# Changing an antibody Fv against a SpoIIAA-like protein

The target is a SpoIIAA-like protein from Desulfobaculum bizertense.

Target sequence: MIERIVLPQNSEALAFRICEKVTKEEYLDVVRPAAEEAFSGDKKIPLFIEVEPGTSFEVAALFEDSFVALKFHGKISRAAFVADEAWIKNTVSVVKTVLRIDAQTFPHEQRLDAIQWVTQ

Starting Fv, numbered sequentially along each chain: VH: QVQLKESGPGLVAPSQSLSITCTVSGFPLIAYDANWVRQPPEKGLEWLGMINLFGFSFYNSALKSRLSITKDNSKSQVFLKMNSLQTDDTARYYCAMGKHGEGLEYWGQGTLVTVSA VL: NIMMTQSPSSLAVSAGEKVTMSCKSSQSVYHRLIEKDFLAWYQQKPGQSPKLLIYWASTRASGVPDRFTGSGSGTDFTLTINSVQTEDLAVYYCHQYYFLGTFGGGTKLEIK

In silico complex, binder last:
């Protein structure tokens, strides 16, 4: 499941909470429209992604989602990833080194620190 | 100077597993999608699967149950594992690399795998 | 899987002649977000690994001679060699990478 959320004290950030199983329909219905809207202007936008433990992805969703990052990476000011799972570190390493986004991973107990950091 | 080199077992008995390592030099593996492609003798190319730069793996639907593709960015290595080999799995196995959303710019020389009783 | 059909399976021409070959996909390979057709062409000379010629249907890879031209969109694609040279003896493969990956069956080009 992918849910668009609103961060405290920052309505300009693009934010998602991700849990259970992510489907292609949720990517098409939630992520892509939200990204197209949020990145339509010239201003760079903070990105916040919270991934709950045990989250899984439908193959088609993963394949499509990888191109959203390629398309919009220049429109992102900072990216915070709230996740405890080991695989997120490789994703964030790519985001930092290949896409050149100022990005950090935070454990779930530091969720508020992640929100404060990403909105600076 | 870019180099991709496949290292595999050469000969495999039927019903056994295949493991091939692709070792990459001359560019950072983390920035590329890694693909596995095979070619049976005197036949065409068959895409087996890939692991994208983010570390997610995708497979040819017909072979998915037998394939595993992983990588180690720190060692610049990509791994192919294929289970339950039969004689029609005899082929030259290539690793090939491309930037995400582009074509496969770099190819290894391939390694021949023969499946024989 | 997206199926890829190449035609003809083989052809023979004289050096200097123009060659066209076709690649058709069972569904569109146009990526709406990237705004490109995810279609590539590869050349495989005898005893060699495949070499990338064209990606995004019409973009020449680095170092590929101008005589190689890719065209088409959606489901119908063409590779053209405007003046075939003797070193162009090869099998030519198309490849979709829009969803998973699929190679066409190949077109074998022989030089008379």
């Amino acid at each position: 499941m992918i849910e668009r959320i609103v961060l405290p004290q920052n309505s300009e950030a693009l934010a998602f909470r991700i849990c259970e199983k992510v489907t292609k329909e949720e990517y098409l219905d939630v992520v892509r429209p939200a990204a197209e809207e949020a990145f339509s202007g010239d201003k760079k936008i903070p990105l916040f992604i919270e991934v709950e433990p045990g989250t899984s992805f439908e193959v088609a969703a993963l394949f499509e989602d990888s191109f959203v990052a390629l398309k919009f990476h220049g429109k992102i000011s900072r990216a915070a990833f709230v996740a405890d799972e080991a695989w997120i570190k490789n994703t964030v390493s790519v985001v930092k080194t290949v896409l050149r986004i100022d990005a950090q991973t935070f454990p779930h107990e530091q969720r508020l620190d992640a929100i404060q950091w990403v909105t600076q | 100077q870019v180099q991709l080199k496949e290292s595999g077992p050469g000969l495999v008995a039927p019903s056994q597993s295949l493991s091939i390592t692709c070792t990459v030099s001359g560019f950072p593996l983390i920035a590329y999608d890694a693909n596995w492609v095979r070619q049976p003798p005197e036949k065409g190319l068959e895409w087996l699967g890939m692991i994208n730069l983010f570390g997610f793996s995708f497979y040819n639907s017909a072979l998915k149950s037998r394939l595993s593709i992983t990588k180690d960015n720190s060692k610049s290595q990509v791994f192919l594992k294929m289970n339950s080999l039969q004689t029609d799995d005899t082929a030259r196995y290539y690793c090939a690399m491309g930037k995400h959303g582009e074509g496969l710019e770099y190819w290894g020389q391939g390694t021949l795998v023969t499946v024989s009783a | 899987n997206i199926m890829m059909t190449q035609s003809p399976s083989s052809l023979a021409v004289s050096a200097g002649e123009k060659v066209t070959m076709s690649c058709k996909s069972s569904q569109s390979v146009y990526h709406r977000l990237i705004e490109k057709d995810f279609l590539a062409w590869y050349q495989q000379k005898p005893g060699q690994s495949p070499k990338l010629l064209i990606y995004w249907a019409s973009t020449r890879a680095s170092g590929v001679p101008d005589r190689f031209t890719g065209s088409g969109s959606g489901t119908d694609f063409t590779l053209t060699i405007n003046s075939v040279q003797t070193e162009d003896l090869a099998v030519y493969y198309c490849h979709q990478y829009y969803f998973l990956g699929t190679f066409g069956g190949g077109t074998k080009l022989e030089i008379k």

Every structure and every verdict on binding here comes from a prediction, not a measurement.

## Trial 1

If we put threonine in place of VH Ser57, does the binder hold onto the target any differently? Yes, its predicted hold weakens. Neither side chain makes lasting contact from this CDR-H2 position. VL Leu100 does lose its packing against target Phe63, so the cost may be indirect.

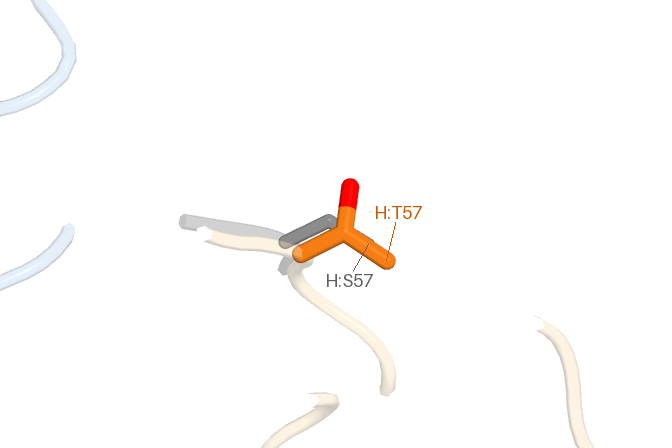
Threonine (orange) in place of VH Ser57 (gray), with no target residue, otherwise blue, near enough to draw. Only one of the repeated predictions is pictured each time, with dashes for its possible hydrogen bonds; the text follows the consensus of the predictions, so the two can differ.

## Trial 2

Does binding get worse or better with glutamate in place of VL Asp37? Most likely neither, by prediction. Both acidic residues sit in CDR-L1 without engaging the target, and the starting design remains the current lead.

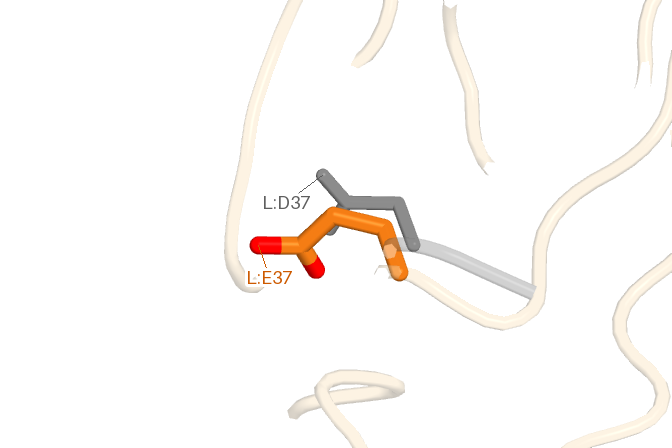
Glutamate in place of VL Asp37, with no target residue near enough to draw.

## Trial 3

Is lysine in place of VL Phe99 likely to make the binder stickier? No, it is predicted to be less sticky. This CDR-L3 ring rests against target Ala60 and Phe63. Lysine keeps neither contact, and VL Leu100 also loses its grip on target Phe63. A flexible, charged side chain probably suits this nonpolar patch poorly.

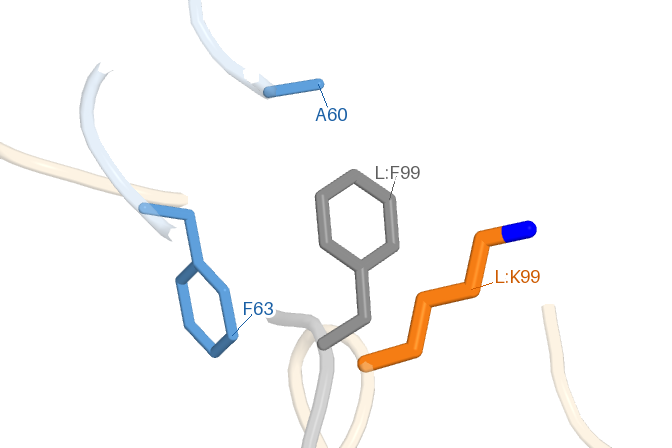
Lysine in place of VL Phe99, with target Ala60 and Phe63.

## Trial 4

Does tyrosine in place of VH Phe56 make a stronger binder? No, the modelled binder is weaker. In CDR-H2, both rings lie against target Leu62 and Trp87, and tyrosine adds a hydrogen bond to target Thr91. Perhaps that bond fails to repay the cost of taking a hydroxyl out of water.

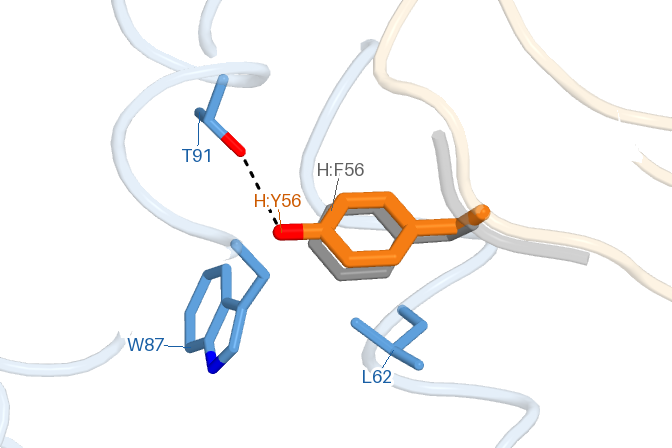
Tyrosine in place of VH Phe56, with target Leu62, Trp87 and Thr91.

## Trial 5

With glycine in place of VH Phe58, does the Fv bind more or less avidly? Apparently neither; computed binding looks unchanged. The CDR-H2 ring covers target Val59, Leu62 and Phe63, whereas glycine only grazes Val59 and Phe63.

Other residues may compensate: VH Met50 now meets target Phe63, VH Ile30 reaches target Thr97, and VH Asn52 replaces VH His100 in hydrogen bonding to target Ser66. Without a gain, the change is not kept.

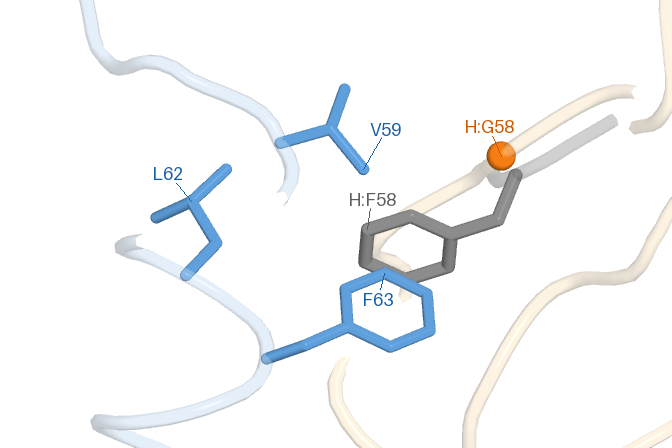
Glycine in place of VH Phe58, with target Val59, Leu62 and Phe63.

## Trial 6

If we try tryptophan in place of VL Phe99, does the binder hold on any differently? Yes, it is predicted to hold on better. Tryptophan keeps the contacts with target Ala60 and Phe63, and VL Leu33 gains one with target Arg32. The broader ring plausibly covers more of the patch that lysine failed to engage. This becomes the current lead.

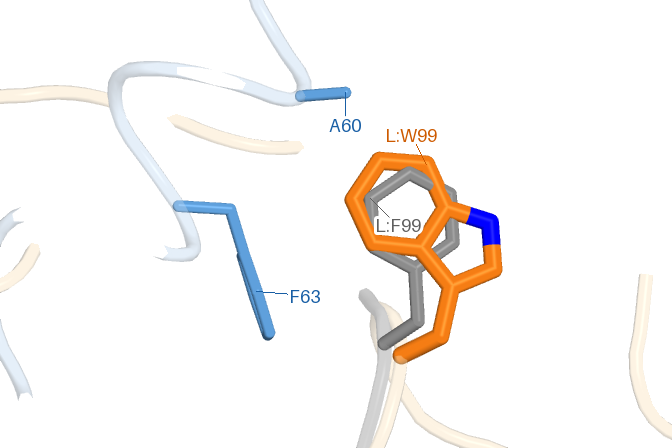
Tryptophan in place of VL Phe99, with target Ala60 and Phe63.

## Trial 7

Can you tell whether binding gets worse or better with glycine in place of VL Leu100? Worse, the prediction says. In the current lead this CDR-L3 leucine only brushes target Phe63, as does glycine, so direct contacts explain little. Glycine may loosen the loop beside VL Trp99. Elsewhere, VL Leu33 slips off target Arg32.

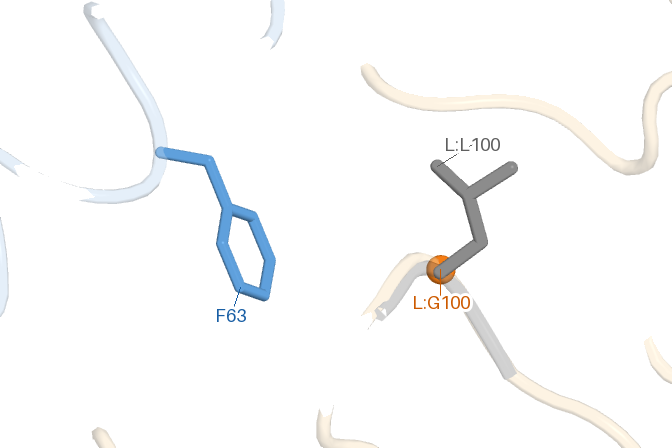
Glycine in place of VL Leu100, with target Phe63.

## Trial 8

Is asparagine in place of VH His100 likely to make the binder stickier? No, it is expected to be far less sticky. From CDR-H3, histidine hydrogen bonds to target Ser66 and nestles against Ser66, Phe67 and Leu70. Asparagine hardly reaches them, the binder shifts on the target, and the backbone hydrogen bond between VH Phe54 and target Asn90 disappears. The site seems to need the ring's bulk as well as its polarity.

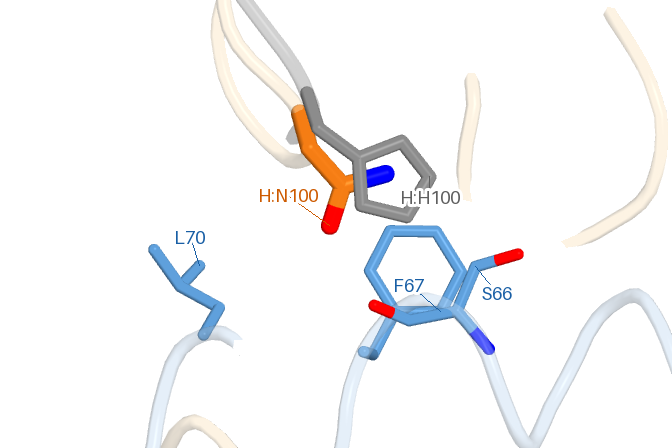
Asparagine in place of VH His100, with target Ser66, Phe67 and Leu70.

## Trial 9

Is the variant with valine in place of VL Trp99 a stronger binder? No, it is predicted to be much weaker. Packing against target Ala60 and Phe63 is lost, as is that of VL Leu33 against target Arg32. A new salt bridge from VL Arg32 to target Glu36 does not make up the difference. Valine is nonpolar yet fails, as lysine did, which suggests this position needs a large aromatic surface.

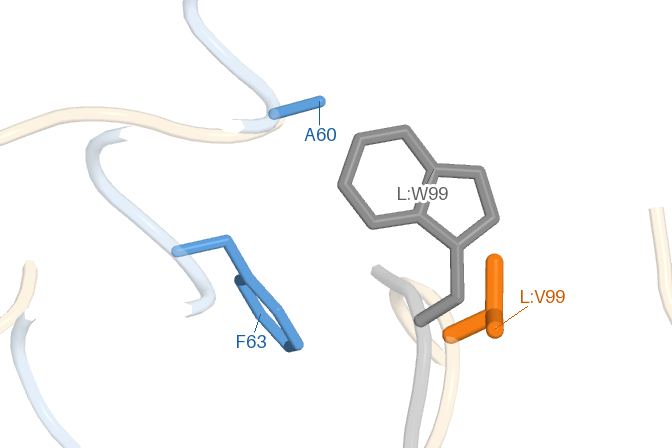
Valine in place of VL Trp99, with target Ala60 and Phe63.

## Trial 10

With asparagine in place of VL Tyr98, does the Fv bind more or less avidly? More avidly, as modelled. The CDR-L3 tyrosine merely skims target Phe63, and asparagine skims Phe63 and Glu64. Meanwhile VL Arg32 takes over from VL Leu33 in packing against target Arg32. These contacts do not clearly explain the gain. Asparagine joins VL Trp99 in the current lead.

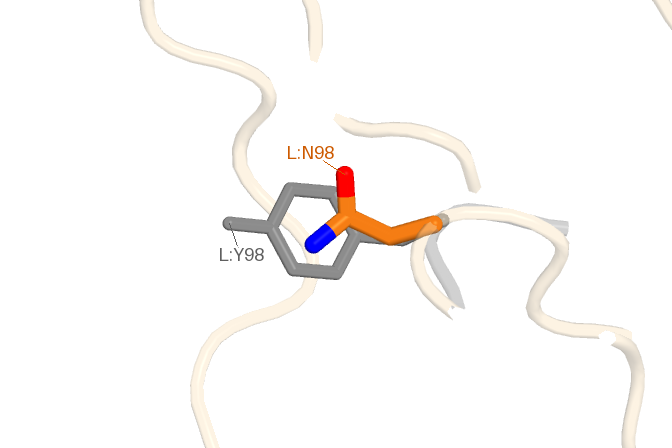
Asparagine in place of VL Tyr98, with no target residue near enough to draw.

## Trial 11

If we put phenylalanine in place of VL Leu33, does the binder's hold change? Yes, the computed hold weakens sharply. This CDR-L1 leucine fits against target Phe67, Val68, Lys71 and Phe72, with a backbone hydrogen bond to Lys71. Phenylalanine keeps those neighbours and takes over the packing on target Arg32 from VL Arg32. But the hydrogen bond goes, along with the salt bridge from VL Glu35 to target Lys71. The larger ring may push the loop out of position.

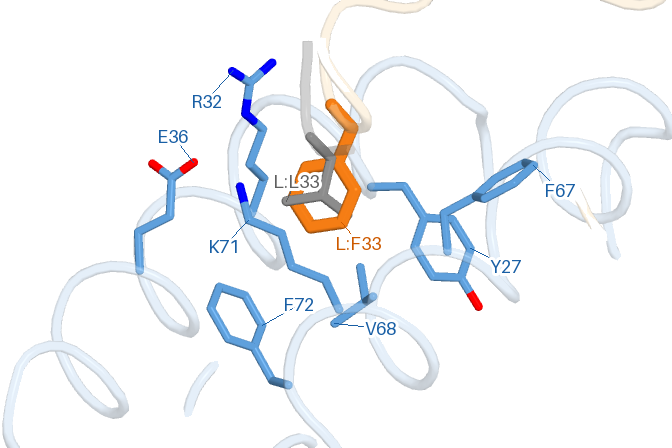
Phenylalanine in place of VL Leu33, with target residues including Arg32, Phe67, Val68, Lys71 and Phe72.

## Trial 12

Would you say binding gets worse or better with proline in place of VH Gly101? Far worse, by prediction. Proline presses against target Phe67, which the CDR-H3 glycine scarcely meets, but VL Glu35 loses its salt bridge to target Lys71. Proline's rigid backbone may also strain the loop beside VH His100.

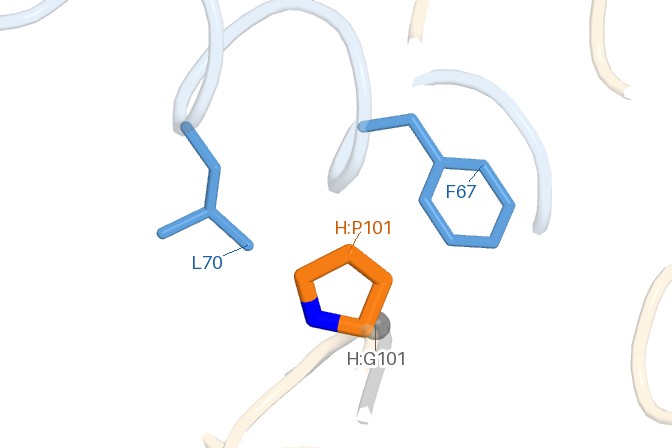
Proline in place of VH Gly101, with target Phe67 and Leu70.

## Trial 13

Is threonine in place of VL Leu100 likely to make the binder stickier? No, it is modelled as less sticky. In the current lead, leucine does lean on target Phe63. The shorter, more polar threonine gives that up, and VH Phe54 loses its backbone hydrogen bond to target Asn90. Together with glycine, this points to a preference for a larger nonpolar side chain.

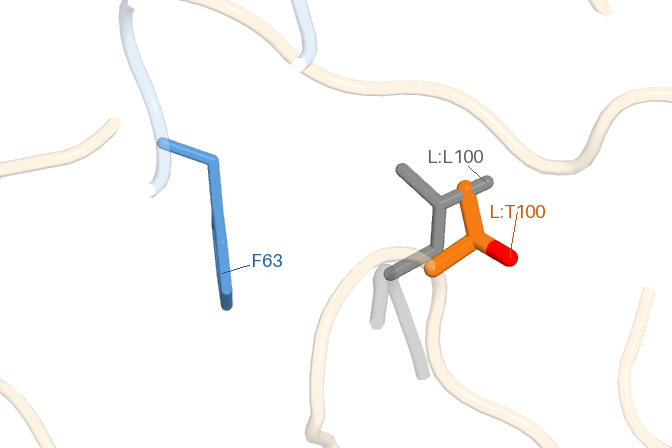
Threonine in place of VL Leu100, with target Phe63.

## Trial 14

Does tyrosine in place of VH Phe54 make a stronger binder? Yes, it is predicted to be stronger. The CDR-H2 ring stays against target Ser66, Thr91 and Val94, though the backbone hydrogen bond to target Asn90 goes. The benefit may arise elsewhere: VH His100 adds a hydrogen bond to the backbone of target Ser66, VH Ile30 meets target Ser93, and VL Leu33 regains target Arg32. The change is kept.

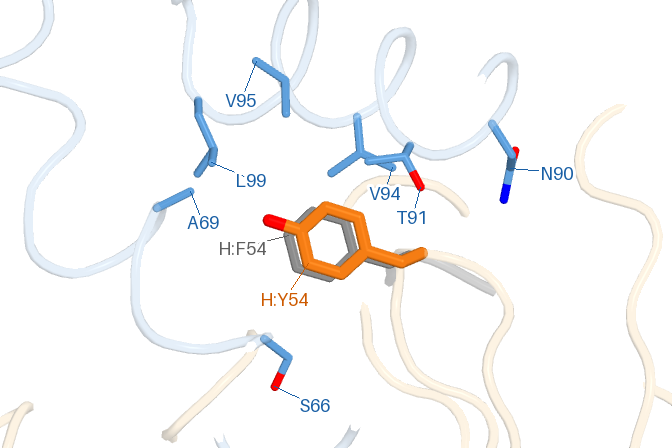
Tyrosine in place of VH Phe54, with target residues including Ser66, Asn90, Thr91 and Val94.

## What the target wants

The best design carries VL Trp99, VL Asn98 and VH Tyr54. Its interface is modelled with confidence, and it is predicted to bind far better than the start.

Final sequence: VH: QVQLKESGPGLVAPSQSLSITCTVSGFPLIAYDANWVRQPPEKGLEWLGMINLYGFSFYNSALKSRLSITKDNSKSQVFLKMNSLQTDDTARYYCAMGKHGEGLEYWGQGTLVTVSA VL: NIMMTQSPSSLAVSAGEKVTMSCKSSQSVYHRLIEKDFLAWYQQKPGQSPKLLIYWASTRASGVPDRFTGSGSGTDFTLTINSVQTEDLAVYYCHQYNWLGTFGGGTKLEIK

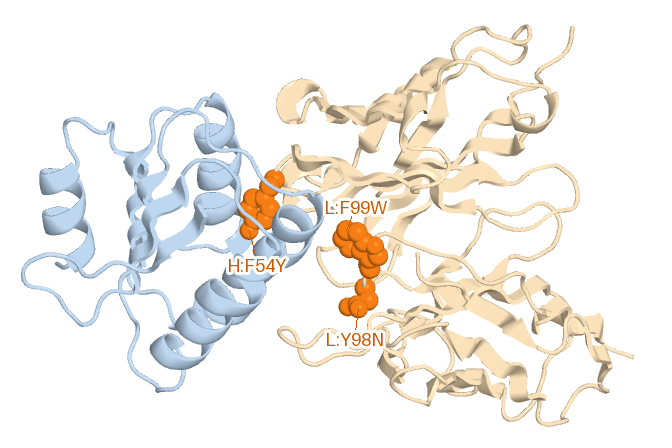
The final complex, with the target pale blue, the binder pale orange and the changed side chains as orange spheres.

On this helical, largely nonpolar surface, the predictions favor a broad aromatic ring at VL 99 against target Ala60 and Phe63, flanked by VL Asn98 and Leu100. They favor histidine at VH 100 to pack and hydrogen bond at target Ser66, with glycine next to it. Around target Lys71, they favor leucine at VL 33, supported by the salt bridge from VL Glu35. Tyrosine is preferred at VH 54 but phenylalanine at VH 56, while the ring at VH 58 appears dispensable.

They argue against small or charged residues at VL 99, smaller ones at VH 100 or VL 100, extra bulk at VL 33 and proline at VH 101. An added contact or hydrogen bond is not enough to improve predicted binding, so judge each change by what happens across the whole interface.